Binding a Loop-Rich Surface of a HIRAN Domain

A protein surface that interleaves charged and nonpolar groups poses an awkward chemical problem: a binder gains by covering the hydrocarbon, but pays for any charge it strips of water and leaves unpaired. The site studied here, on a HIRAN domain-containing protein from Sphingomonadales, was of this kind, with arginines and aspartates lying among prolines and an isoleucine, mostly in loops. The binder was a nanobody. All structures were computer models, and every effect on binding was predicted from them, with nothing measured.

Target sequence: MPRELSLAVVGAQYPNKRGPTRAFGIAMCRPGDPIELRPEPKNPADERAVAVFTADNIQIGYITAERAPYIGGIIKAGREVRTIFQAPTQWGAIVRCAFDGASPSLPARRPAAAPADFDDIDQTPPAGWDI

Starting nanobody: QVQLVESGGGLVRPGGSLRLSCAASGSISRFNFFGWYRQAPGKQRELVARIYRDGGAGYADSVKGRFTISRDNAKNAVYLQMNSLKPEDTAVYYCNAFSASPSFNYYWGQGTQVTVSS

Predicted starting complex, target first:
Amino acid sequence: MPRELSLAVVGAQYPNKRGPTRAFGIAMCRPGDPIELRPEPKNPADERAVAVFTADNIQIGYITAERAPYIGGIIKAGREVRTIFQAPTQWGAIVRCAFDGASPSLPARRPAAAPADFDDIDQTPPAGWDI
Amino acid sequence: QVQLVESGGGLVRPGGSLRLSCAASGSISRFNFFGWYRQAPGKQRELVARIYRDGGAGYADSVKGRFTISRDNAKNAVYLQMNSLKPEDTAVYYCNAFSASPSFNYYWGQGTQVTVSS
Repeated sequence: MPRELSLAVVGAQYPNKRGPTRAFGIAMCRPGDPIELRPEPKNPADERAVAVFTADNIQIGYITAERAPYIGGIIKAGREVRTIFQAPTQWGAIVRCAFDGASPSLPARRPAAAPADFDDIDQTPPAGWDI
Repeated sequence: QVQLVESGGGLVRPGGSLRLSCAASGSISRFNFFGWYRQAPGKQRELVARIYRDGGAGYADSVKGRFTISRDNAKNAVYLQMNSLKPEDTAVYYCNAFSASPSFNYYWGQGTQVTVSS
């Protein structure tokens, strides 16, 4: 189990029901800003969905369907997950998570030629979640 | 254990100015950011302005060009200069801070009332 990992946030192009847009929420973030992961067990389209919120209570999207059961299961088990904003992407954002009381750190970087984190990421939001 | 105490609120006429202060009980250099939020009666608390360790600042659209956030590390204080005040700026204003390390914590002041009325 990694001490830290980065997770993709998708669905930023979909509107929020109320309040600022997801794109606005992402634009207000800087690397290192706190992020909140909120499991949605009552989501009728996907009970394993994990919504992603800024420090200002603006939803910016969802964790990918592939990764949501993993991170949501950790949260449901009562383990502490500390999350920070890492970077914007063309479909949403990357967030950085650390576990069990550890503080997340932003990864050191470059070269710029490695777009691997978001290749093949499913950006489809959970079916049935509405704005 | 940082305590934040807001001051400088009061009653002011439309078009007037106020300067809010947020005094911290310890060094502010360790915090990732400070912010000002406000809450009007019956409404949700909303972000007004945020200032980062490097001095970079962001503002809600409703206050851009009228409000300025600043910090003074030597005085352990954060300020909100509010110009061209409007009745819709009436709210309780709260200072907050966030630190990712050593603890992953937010800190909130108790608030100061700003009332803009003729």

Residues are numbered sequentially along each chain, without an antibody numbering scheme. In the starting model, the binder's CDR2 addressed the target's charges, its framework met target Asp56, and aromatic side chains from CDR1 and CDR3 gathered around target Pro34. This design served as the first lead.

The F33E + F104N variant of the first round was predicted to bind far less tightly than the current lead. Binder Phe33, in CDR1, had rested on target Asp33 and Pro34, while Phe104, in CDR3, had covered target Pro34, Arg82, Ile84 and Pro104. The variant could not be placed reliably. Losing both rings and bringing a carboxylate near an aspartate were plausible causes, though they could not be separated.

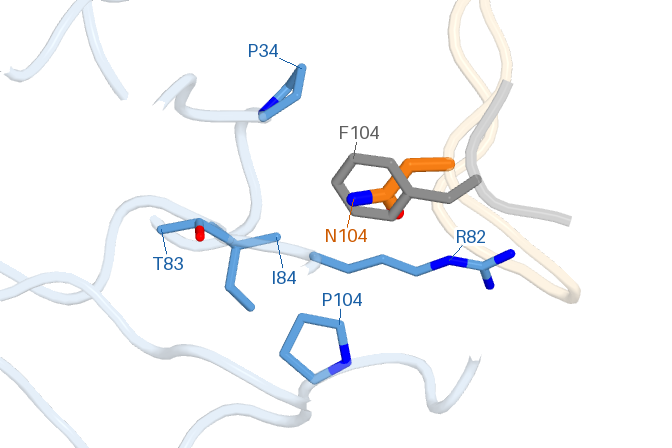
F104N near target Pro34, Arg82, Ile84 and Pro104, with the variant laid onto the earlier pose; in close-ups the old side chain is gray, the new one orange and target residues blue. The close-ups each come from a single predicted structure, whose polar contacts are dashed; only those that persist from model to model count as bonds in the text.

After F98I + F104N, the binder was expected to bind far more loosely. Its CDR3 residue Phe98 had lain against target Pro34, and no dependable pose emerged once this ring and Phe104 were gone. Isoleucine kept the hydrophobicity but not the flat face that suits a proline ring, although F104N, shared with the previous round, might alone have explained the loss.

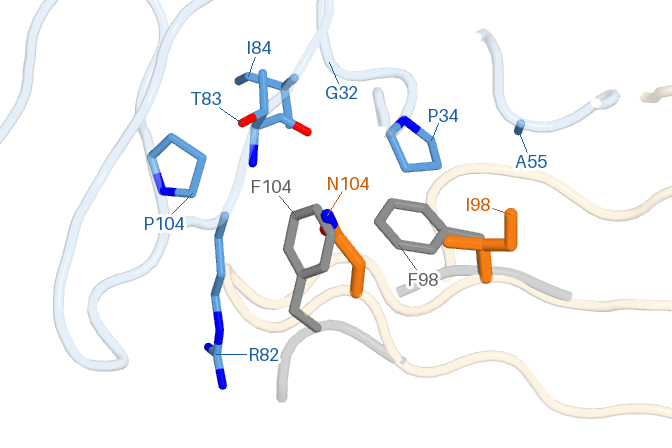
F98I + F104N overlaid on the earlier pose, near target Pro34, Arg82, Ile84 and Pro104.

For R50L + Y52F + Y106F, the prediction was a large setback. In CDR2, Arg50 had formed salt bridges with target Asp33 and Asp56, and Tyr52 had packed on target Arg30 and Asp33 while hydrogen bonding to the latter. Tyr106, in CDR3, had touched target Pro34 and Ala55. The variant's position was uncertain, perhaps because the aspartates now faced hydrocarbon in place of polar partners.

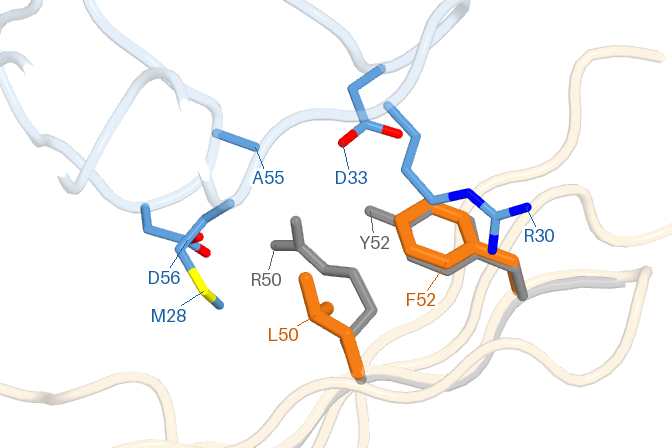
R50L and Y52F superimposed on the earlier pose, beside target Arg30, Asp33 and Asp56.

Modelled binding under R50E + Y52V + F104N was severely impaired, with no settled pose. Glutamate put a negative charge where binder Arg50 had bridged the target's aspartates, and valine offered neither the reach nor the hydroxyl of Tyr52. Repulsion was a reasonable inference, but the accompanying loss of Phe104 confounded it.

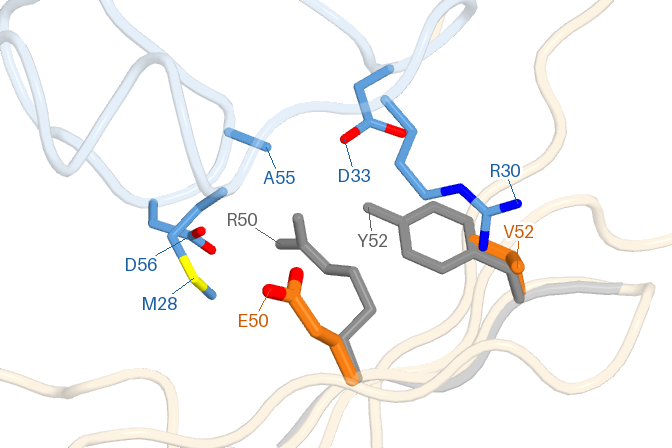
R50E and Y52V laid onto the earlier pose, with target Arg30, Asp33 and Asp56.

The Y52L + G56M variant was expected to bind much less tightly than the current lead. Leucine could not reproduce the hydrogen bond from binder Tyr52 to target Asp33, and methionine added bulk at CDR2 Gly56, which had only grazed target Arg30. Either might have left the complex without a convincing arrangement. The starting design remained the lead.

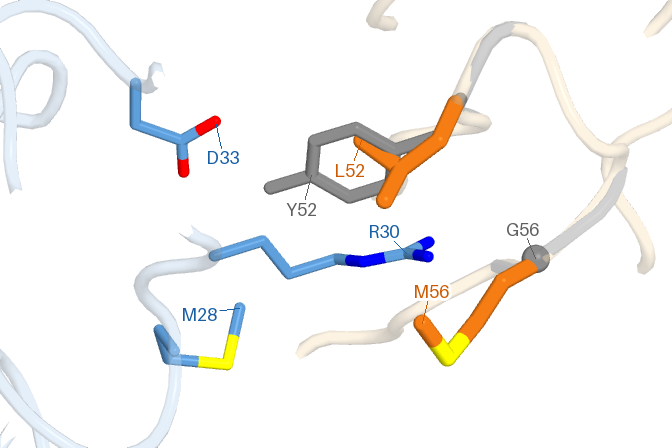
Y52L + G56M placed on the earlier pose, near target Met28, Arg30 and Asp33.

After F33Y alone, the binder was predicted to bind more loosely. The change merely added a hydroxyl to the CDR1 ring lying on target Asp33 and Pro34, yet no trustworthy pose was obtained. The contacts did not explain why, and the change was set aside.

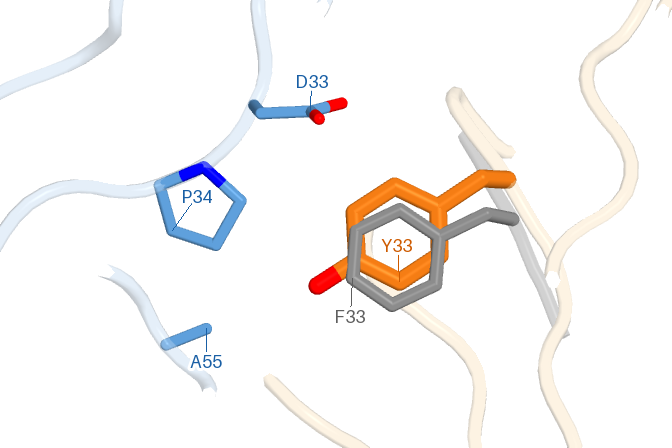
F33Y beside target Asp33, Pro34 and Ala55.

The computed result for F33Y + G58N + S103G was an improvement, and all three changes entered the lead. Binder Tyr33 packed as phenylalanine had. In CDR2, where Gly58 had made no lasting contact, Asn58 lay against target Met28 and hydrogen bonded to its backbone. In CDR3, Gly103 brushed target Arg82 and Ser103, which the former serine had not steadily reached, while Tyr106 lost target Ala55. Since F33Y alone had fared worse, the benefit presumably required one or both companions, with the new backbone bond an attractive but unisolated explanation.

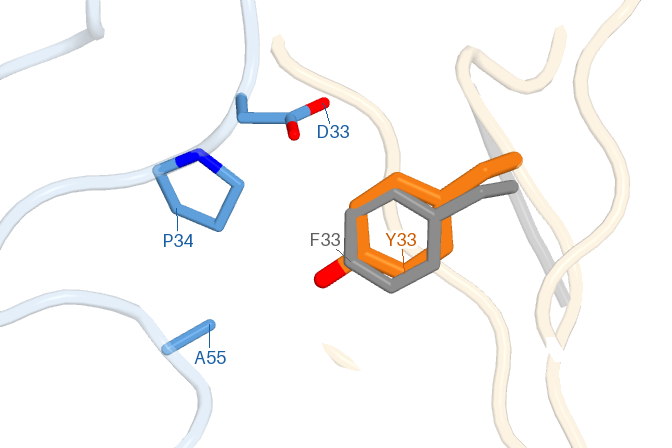
F33Y with target Asp33, Pro34 and Ala55.

Predicted binding under A100L was improved, and the leucine was carried forward. Binder Ala100, in CDR3, had offered only a backbone hydrogen bond to target Ser103. Leucine kept that bond and extended onto target Ile84 and Pro104. As this was the sole change, the gain could be assigned to it, probably through burial of nonpolar surface beyond the reach of a methyl group.

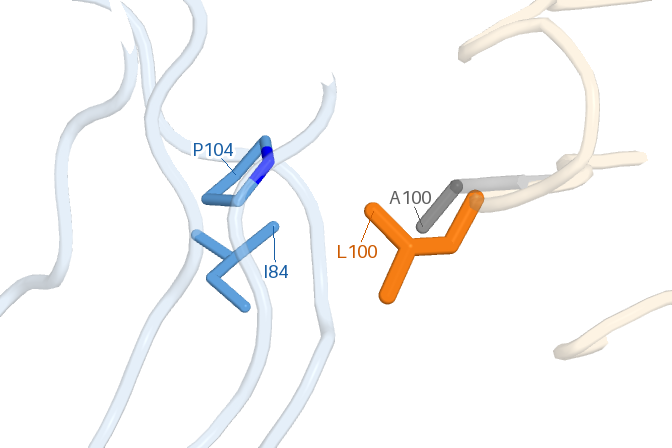
A100L next to target Ile84 and Pro104.

The F104Q variant was predicted to bind far less tightly than the current lead. Binder Phe104 had by then spanned target Pro34, Arg82, Thr83, Ile84 and Pro104, whereas glutamine yielded no reliable pose. This round isolated the position and suggested that a flexible amide was a poor substitute for a broad hydrophobic ring.

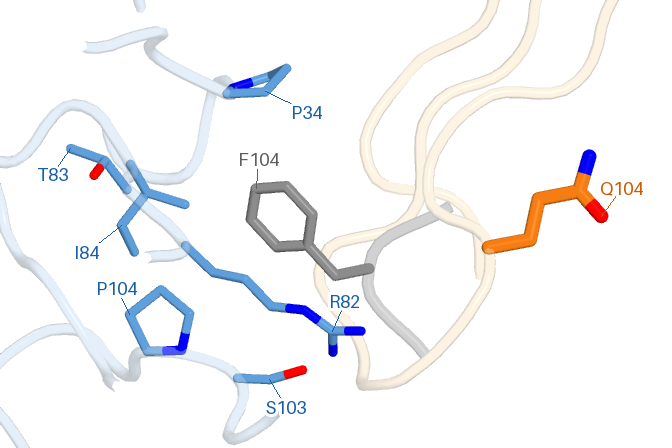
F104Q overlaid on the earlier pose, among target Pro34, Arg82, Thr83, Ile84 and Pro104.

After F98V, the binder was expected to bind much more loosely. The packing of binder Phe98 on target Pro34 gave way to an uncertain complex. Valine, short and branched, probably could not cover the proline, which implied that hydrophobicity alone was insufficient here.

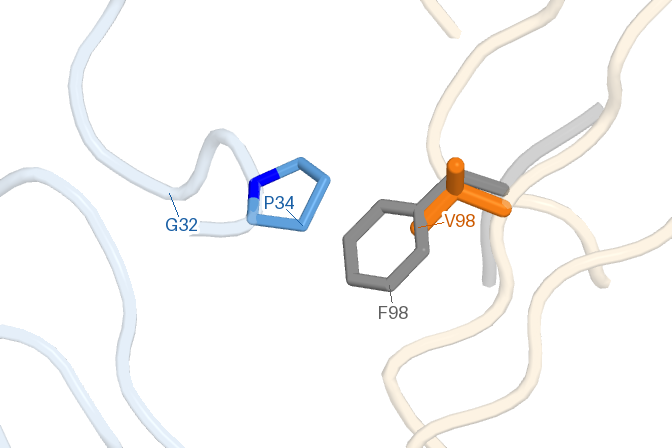
F98V near target Gly32 and Pro34.

For F34M + F104M, the prediction was a setback. Binder position 34, in CDR1, made no steady target contact with either side chain. Met104 retained most partners of the phenylalanine and added a backbone hydrogen bond to target Ser103, but it lost target Thr83, and binder Leu100 slipped off target Pro104. Methionine may have covered the patch less firmly, although an indirect effect of F34M could not be excluded.

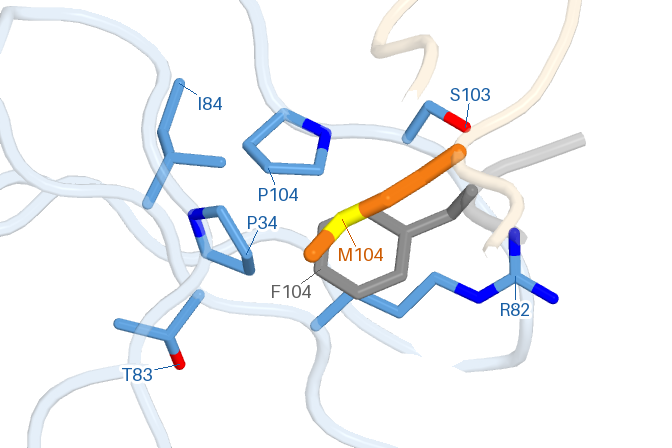
F104M with target Pro34, Arg82, Thr83, Ile84, Ser103 and Pro104.

Computed binding under Y33F + Y52K was greatly impaired, and the pose was unresolved. The first change restored the binder's original ring over target Asp33 and Pro34, so suspicion fell mainly on the second. Lysine could in principle pair with target Asp33, but it lacked the flat surface of Tyr52 and brought positive charge near target Arg30.

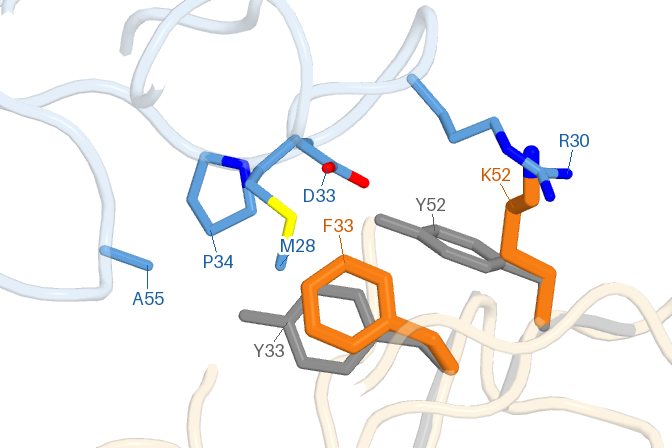
Y33F + Y52K superimposed on the earlier pose, near target Arg30, Asp33 and Pro34.

The N32K + Y106M variant was predicted to bind more tightly than the current lead, and replaced it. Binder Asn32, in CDR1, had lacked a steady partner. Lysine reached across target Gly32, hydrogen bonded to the backbone of target Pro31 and formed a salt bridge with target Asp33. Binder Met106 preserved the tyrosine's packing on target Pro34, although Leu100 lost its packing on target Pro104 and Phe104 left target Pro34. The lysine's fit to this acidic loop seemed the likelier source of the gain, but neither change was tried alone.

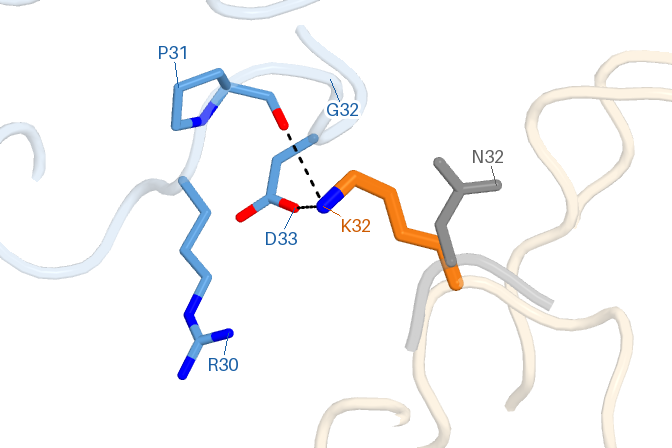
N32K beside target Arg30, Pro31, Gly32 and Asp33.

After G56E + F98Y + F104M, the binder was expected to bind far more loosely. Binder Glu56 formed a salt bridge with target Arg30, and Tyr98 added packing on target Asp33 and a hydrogen bond to the backbone of target Gly32. CDR3 also gained backbone bonds to target Arg82 and Ser103. However, Met104 held none of the phenylalanine's contacts, and Asn58 lost its bond to target Met28. The new polar contacts apparently did not compensate.

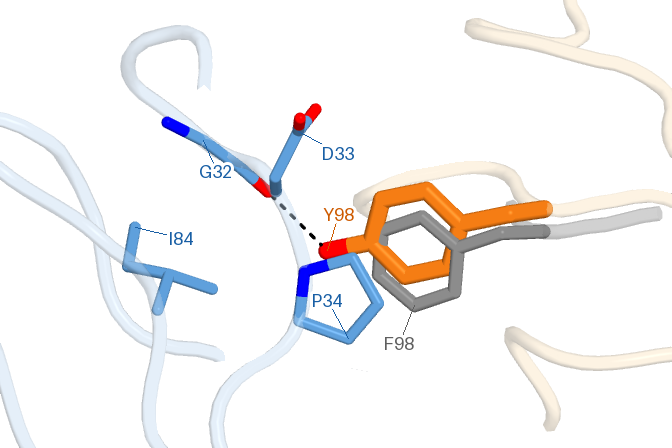
F98Y near target Gly32, Asp33, Pro34 and Ile84.

The modelled result for N58I + L100A + F104Q was a large setback. Binder Ile58 still packed on target Met28 but had no amide to bond with its backbone. Ala100 exchanged the leucine's by now glancing contacts for a backbone bond to target Ser103, and Gln104 only skimmed target Arg82, leaving Ile84 and Pro104. Further CDR3 backbone bonds to the target did not rescue the design. The loss agreed with the earlier single changes at positions 100 and 104, so the cost of N58I remained unknown.

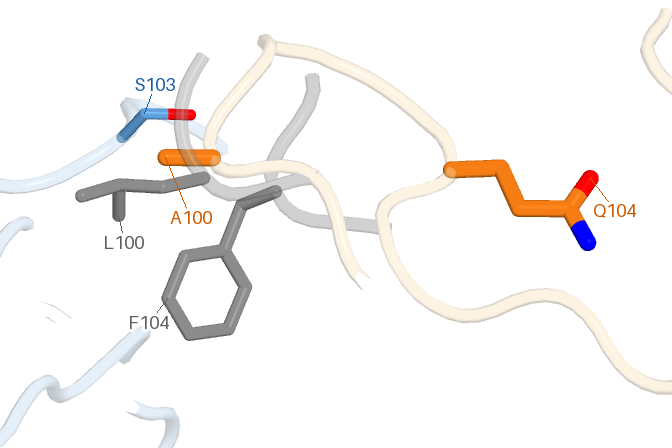
L100A and F104Q with target Ser103, the old binder laid onto the new pose.

Predicted binding under G56E + F98Y was severely impaired, even with binder Phe104 retained. Glu56 barely reached target Arg30, much like the glycine before it. Tyr98 packed along target Gly32, Asp33 and Pro34 and again bonded to the Gly32 backbone, while binder Asn58 again lost its bond to target Met28. That recurring loss hinted at a shifted interface, though which change caused it was unresolved.

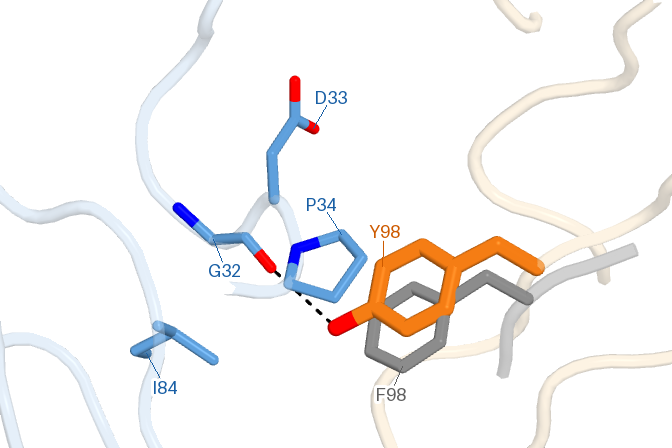
F98Y against target Gly32, Asp33, Pro34 and Ile84.

The best design overall therefore carried N32K + F33Y + G58N + A100L + S103G + Y106M. It was predicted to bind far better than the starting nanobody, with moderate confidence in the modelled interface.

Final nanobody: QVQLVESGGGLVRPGGSLRLSCAASGSISRFKYFGWYRQAPGKQRELVARIYRDGGANYADSVKGRFTISRDNAKNAVYLQMNSLKPEDTAVYYCNAFSLSPGFNMYWGQGTQVTVSS

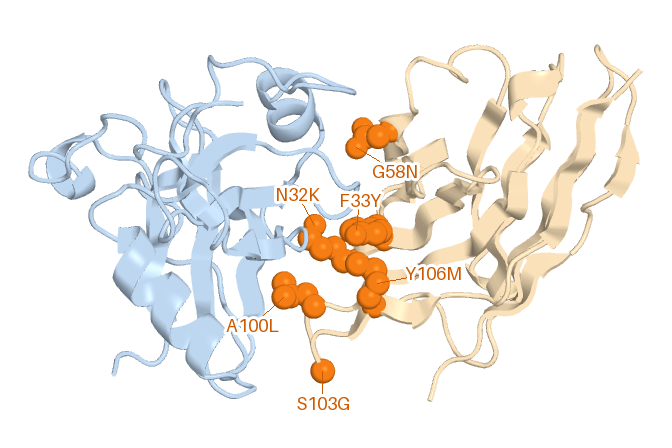
The final complex, with the target pale blue, the binder pale orange and side chains differing from the start as orange spheres.

The predictions favored a binder that combined broad nonpolar cover with well-placed polar partners. The clearest preferences were for phenylalanine at binder position 98, over target Pro34, and at 104, over target Arg82, Ile84 and Pro104. Leucine was preferred to alanine at 100, although its packing later faded. Binder Tyr33 and Met106 completed the cover of target Pro34.

On the polar side, the favored design paired binder Lys32 and Tyr52 with target Asp33, binder Arg50 and framework Tyr37 with target Asp56, and binder Asp54 with target Arg30, while binder Asn58 held the backbone of target Met28. These assignments rested on modelled contacts and combined changes. The predictions argued against a small aliphatic residue at binder position 98 or an amide at 104, and less directly against replacing Arg50, Tyr52 or Gly56. Extra hydrogen bonds and salt bridges were not favored when they came at the expense of the phenylalanine packing or the backbone bond to target Met28.